# Fitting a minibinder to the helix and strand of mL53

A phenylalanine, set beside a proline in a loop, marks one end of this site on mL53, a protein of the large subunit of the mitochondrial ribosome. From there the site runs along a helix and a neighbouring β-strand. Every structure and binding outcome described here was predicted by computation, and none was measured.

Target sequence: MAAVGASELLLKSVKSIAVRFCPFEPNVRHVREFVEKINSKKIRSTNANCDIAVDIRHDRSEPCVDVLFADGERLVIKGSNVTSKEMLLALNVKCASKDQQAKDSGRK

Starting 90-residue minibinder: SKEYYQLAAKQMVEAAKAIAANQGESQEELYKILKKFLEKIEKEEEMSEAELDPLGTKIKVPIIPEEFKFFKKAFREEFEKFVEEWKKNQ

The binder's first helix lay across the site, with Glu3, Tyr4 and Leu7 around that phenylalanine, target Phe24, and Ala18, Ile19, Asn22 and Gln23 along the target helix. Binder residues 58 to 61 formed a strand paired with target residues 52 to 56. Each mutant was compared with the working design, meaning the best sequence up to that point.

## 1. Lys58 to Phe

Changing binder Lys58 to Phe made predicted binding far weaker. The lysine's backbone had hydrogen-bonded to target Ile52 and Val54, but the mutant could not be placed reliably on the target. Phenylalanine has the same backbone groups, so its bulky ring may have disturbed the strand pairing.

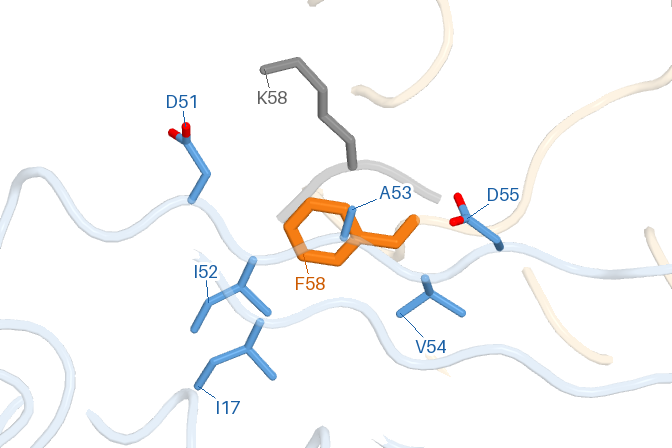
Binder Lys58 to Phe, laid onto the earlier design's pose, with the old side chain gray, the new one orange, and target residues including Ile52, Ala53 and Val54 blue. Each close-up shows one of several predicted models, with close polar atoms joined by dashes; some don't hold up in repeat predictions, and the text doesn't count them.

## 2. Asn22 to Leu and Gln23 to Leu

Together, binder Asn22 to Leu and Gln23 to Leu were predicted to destabilize the complex severely. The two amides had hydrogen-bonded to the backbone of target Glu36 and Asn39, respectively, and no convincing complex remained. Paired leucines probably suited this polar end of the target helix poorly, though neither edit could be blamed alone.

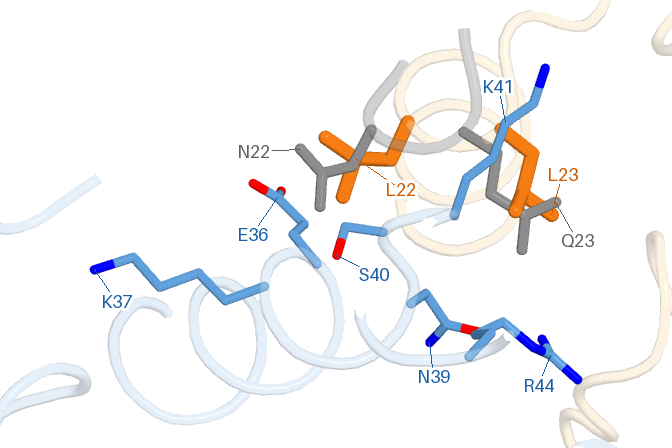
Binder Asn22 to Leu and Gln23 to Leu, with target Glu36, Asn39, Ser40 and Lys41.

## 3. Gly56 to Asn

With Gly56 changed to Asn, the binder was much less likely to bind, by the model. This loop glycine had only grazed target Arg44 and Ile52, so lost contacts hardly explained why the mutant's placement became uncertain. Perhaps the loop needed glycine's small size or unusual backbone angles.

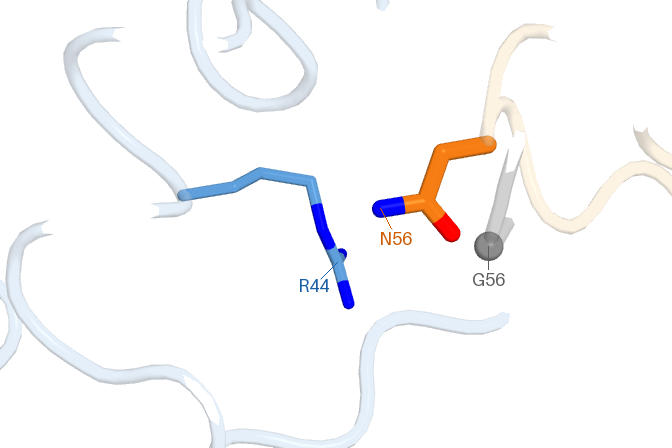
Binder Gly56 to Asn, shown with target Arg44.

## 4. Thr57 to Leu

Binder Thr57 to Leu was predicted to impair binding. Threonine had hydrogen-bonded to target Asn39 and Arg44 while resting against Ile52. Leucine touched target Val35, Asn39, Ile52 and Val54, and binder Lys58 gained contact with target Ala53, but those hydrogen bonds were gone. The wider packing apparently did not repay their loss.

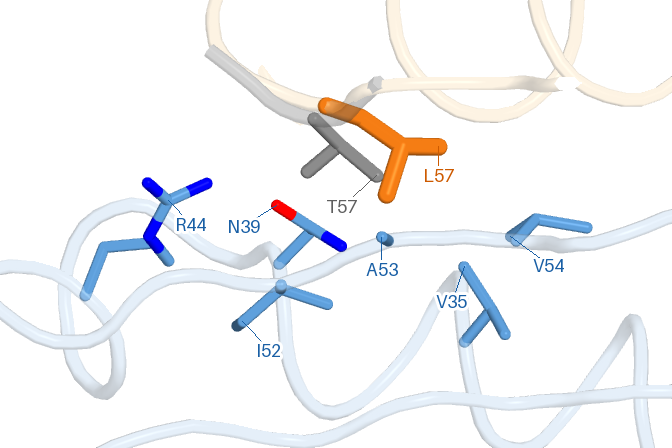
Binder Thr57 to Leu, among target Val35, Asn39, Arg44, Ile52 and Val54.

## 5. Glu3 to Asp

Shortening binder Glu3 to Asp left predicted binding about the same. Glutamate had lain against target Phe24, which aspartate scarcely reached. That contact near the binder's tip therefore seemed to matter little, and the working design kept Glu3.

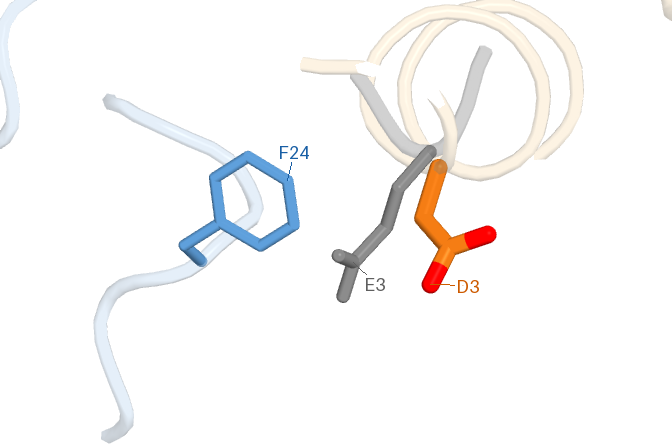
Binder Glu3 to Asp, beside target Phe24.

## 6. Lys58 to Val

Binder Lys58 to Val gave a mutant about as likely to bind, by the model, and was not adopted. Valine preserved the backbone hydrogen bonds to target Ile52 and Val54. The lysine's charge thus looked dispensable, and a compact, strand-favoring side chain seemed to fit where the aromatic ring had not.

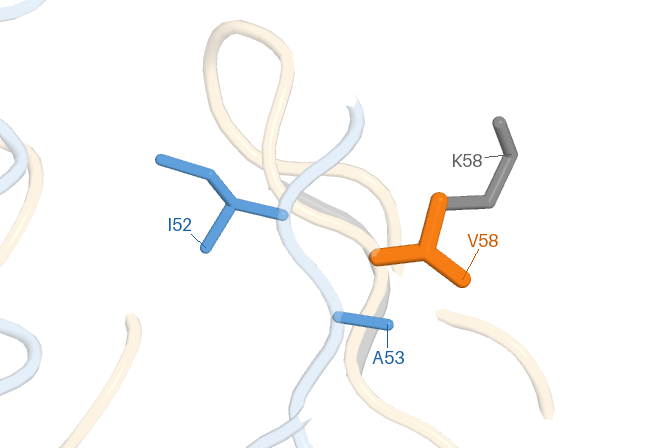
Binder Lys58 to Val, opposite target Ile52 and Ala53.

## 7. Glu14 to Pro and Lys60 to Gly

Combining binder Glu14 to Pro with Lys60 to Gly was predicted to impair binding greatly. Glu14 had only brushed target Arg32, while the Lys60 backbone had paired with target Val54 and Ile56. The mutant had no dependable binding geometry. Proline can break a helix and glycine can loosen a strand, so either edit, or both, could have been responsible.

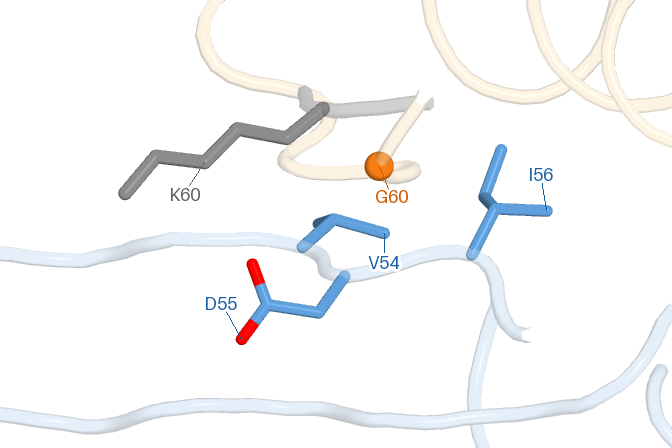
Binder Lys60 to Gly, laid onto the earlier design's pose, with target Val54, Asp55 and Ile56.

## 8. Ile59 to Ala

When binder Ile59 was trimmed to Ala, predicted binding became much weaker. Isoleucine had sat against target Val54, and without it the model found no trustworthy arrangement of the chains. The paired strands probably needed hydrophobic side-chain packing as well as their backbone hydrogen bonds.

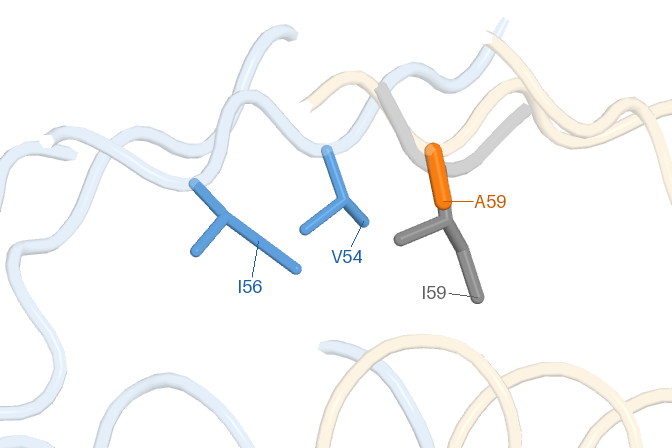
Binder Ile59 to Ala, with target Val54 and Ile56.

## 9. Ile19 to Leu

Binder Ile19 to Leu was predicted to destabilize the complex. Isoleucine had reached target Val35 and Asn39, whereas leucine kept only Asn39. Since the side chains are isomers, the position of the branch was the likely cause. The starting sequence remained the working design.

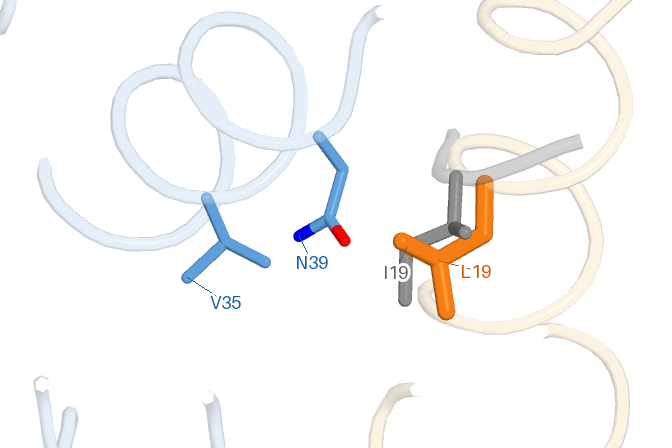
Binder Ile19 to Leu, with target Val35 and Asn39.

## 10. Leu7 to Ala and Ala21 to Lys

The binder carrying Leu7 to Ala and Ala21 to Lys was more likely to bind, by the model, and became the working design. Like the leucine, Ala7 touched target Pro23 and Phe24. Position 21, previously without a steady partner, now formed a salt bridge with target Glu36. Binder Gln11 also gained target Pro23, while binder Glu3 lost target Phe24. The charge pair was a plausible source of the gain, but the edits were not tested separately.

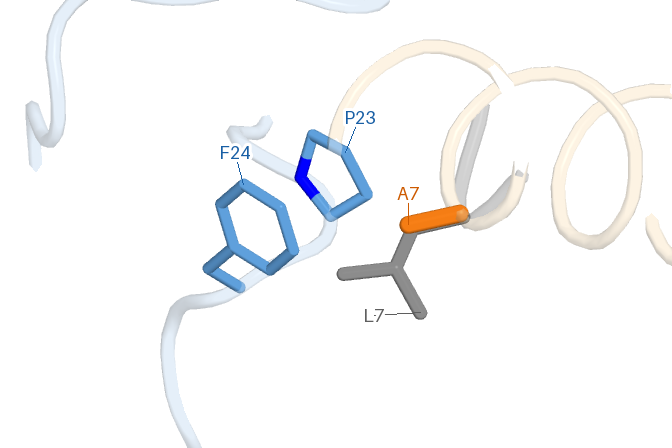
Binder Leu7 to Ala, with target Pro23 and Phe24.

## 11. Ala15 to Ile

Enlarging binder Ala15 to Ile made predicted binding stronger, and the edit was carried forward. Alanine had hardly reached target Arg32, whereas isoleucine pressed against both it and target Phe21, apparently filling spare room with hydrophobic surface. Elsewhere, binder Glu3 regained target Phe24, binder Tyr4 hydrogen-bonded to the backbone of target Ile56, and binder Ile59 came to lean on that same residue.

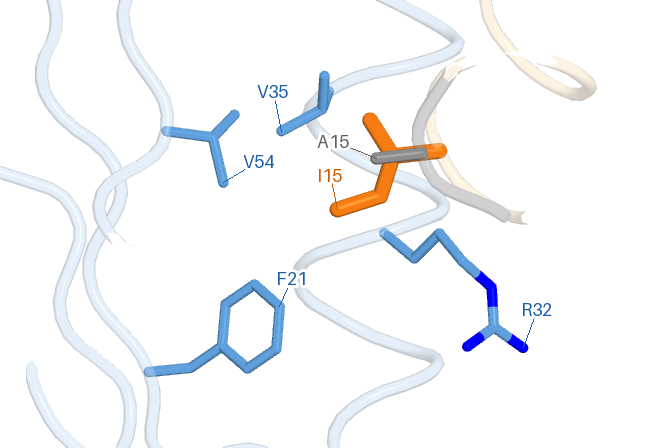
Binder Ala15 to Ile, among target Phe21, Arg32, Val35 and Val54.

## 12. Val61 to Leu

Binder Val61 to Leu was predicted neither to stabilize nor to destabilize the complex appreciably, so valine stayed. Both side chains met target Ile56. Binder Tyr4 lost its hydrogen bond to that residue and binder Gln11 lost target Pro23, with no evident net cost. Either aliphatic side chain seemed adequate here.

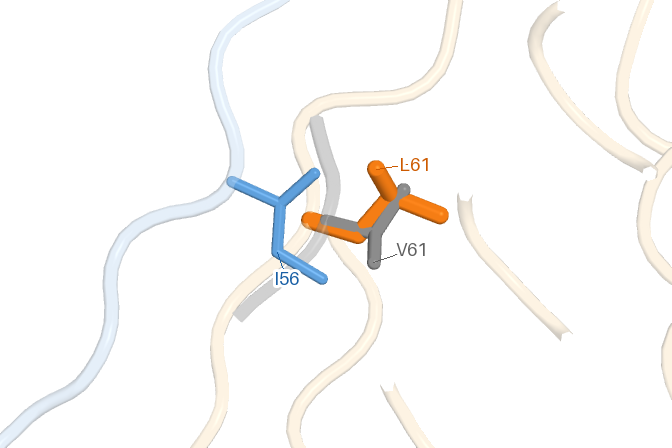
Binder Val61 to Leu, beside target Ile56.

## 13. Lys60 to Arg

After binder Lys60 was changed to Arg, predicted binding was essentially unchanged, and lysine was retained. Arginine kept the backbone pairing with target Val54 and Ile56 and added a salt bridge to target Asp55, while binder Gln11 lost target Pro23. Surface salt bridges compete with water, which may be why this one brought no net benefit.

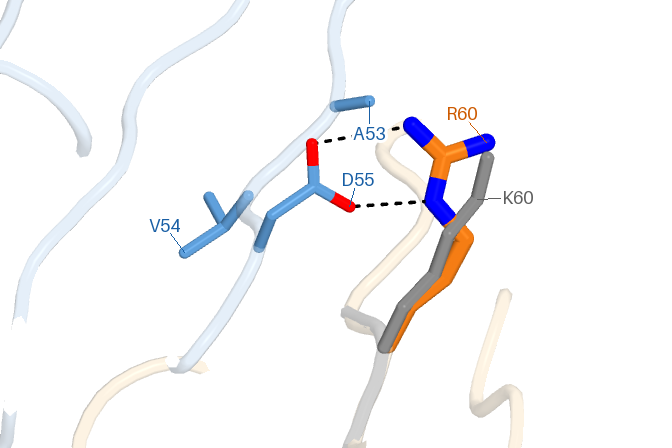
Binder Lys60 to Arg, with target Ala53, Val54 and Asp55.

## 14. Asn22 to Tyr

Changing Asn22 to Tyr made the binder less likely to bind, by the model, and the edit was dropped. Tyrosine still lay against target Glu36 and Ser40 but lacked the hydrogen bond to the Glu36 backbone. Binder Ile19 also lost target Val35, suggesting that the large ring hindered the close approach of the helices.

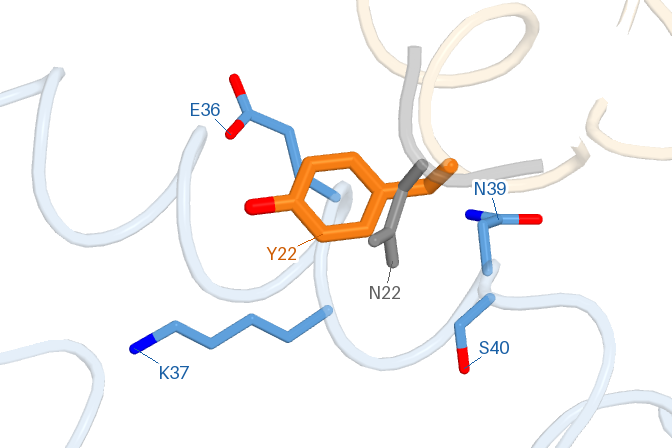
Binder Asn22 to Tyr, with target Glu36, Lys37, Asn39 and Ser40.

## 15. Asn22 to Gly

Binder Asn22 to Gly was predicted to improve binding and entered the working design. Glycine gave up the hydrogen bond to target Glu36 and only skimmed the surface. Binder Tyr4 and Gln23 also lost their hydrogen bonds to target Ile56 and Asn39, respectively. In exchange, binder Ile15 settled against target Val54, binder Lys21 against target Glu36, and binder Gln23 against target Asn39. Removing the side chain may have let the helix seat better, which would also fit the weaker predictions for the tyrosine and double-leucine mutants.

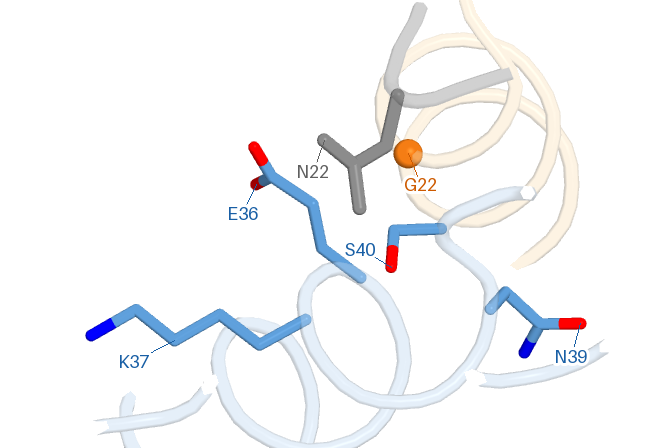
Binder Asn22 to Gly, with target Glu36, Lys37, Asn39 and Ser40.

## 16. Lys21 to Arg

Binder Lys21 to Arg made no real difference to predicted binding, so lysine stayed. Arginine reproduced both the packing and the salt bridge with target Glu36, suggesting that either long, positive side chain could serve.

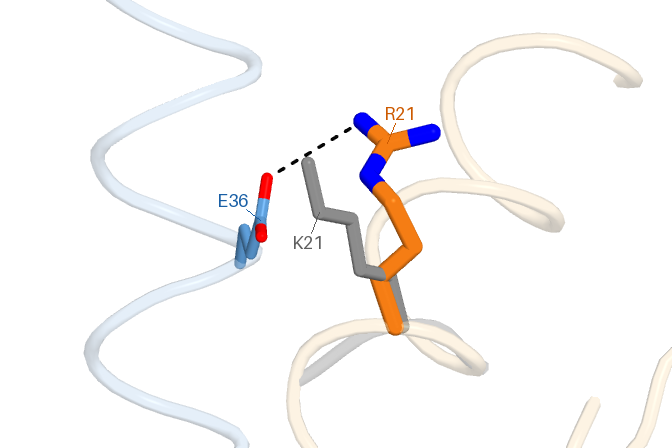
Binder Lys21 to Arg, beside target Glu36.

## The resulting design

The best design overall came from mutant 15 and carried Leu7 to Ala, Ala15 to Ile, Ala21 to Lys and Asn22 to Gly. Its predicted binding was far stronger than that of the start, and its interface was modelled with confidence.

Final sequence: SKEYYQAAAKQMVEIAKAIAKGQGESQEELYKILKKFLEKIEKEEEMSEAELDPLGTKIKVPIIPEEFKFFKKAFREEFEKFVEEWKKNQ

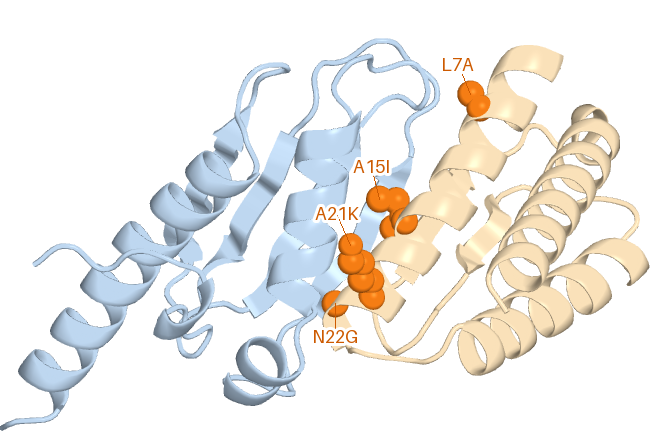
The whole final complex, with the target pale blue, the binder pale orange, and side chains that differ from the start as orange spheres.

## What this target wants from a binder

The predictions favored a binder strand paired with the backbone of target Ile52, Val54 and Ile56, supported by isoleucine at binder position 59 and valine or leucine at 61. Binder position 58 accepted lysine or valine, and 60 lysine or arginine. In the preceding loop, they favored binder Gly56 and a Thr57 able to hydrogen-bond to target Asn39 and Arg44.

Along the binder helix, Tyr4 and Ala7 covered target Pro23 and Phe24. The model preferred isoleucine at binder position 15, against target Phe21, Arg32 and Val54, and again at binder position 19, against target Val35. It also favored glycine at binder position 22. Lysine or arginine at 21 paired with target Glu36, although that pairing's contribution was never isolated.

The predictions argued against bulk at binder position 22, phenylalanine at 58, leucine at 19 or 57, asparagine at 56 and alanine at 59, and against combining a proline in the helix with a glycine in the strand. On the whole, they favored side chains that fitted the available space, and an extra hydrogen bond or salt bridge did not guarantee stronger predicted binding.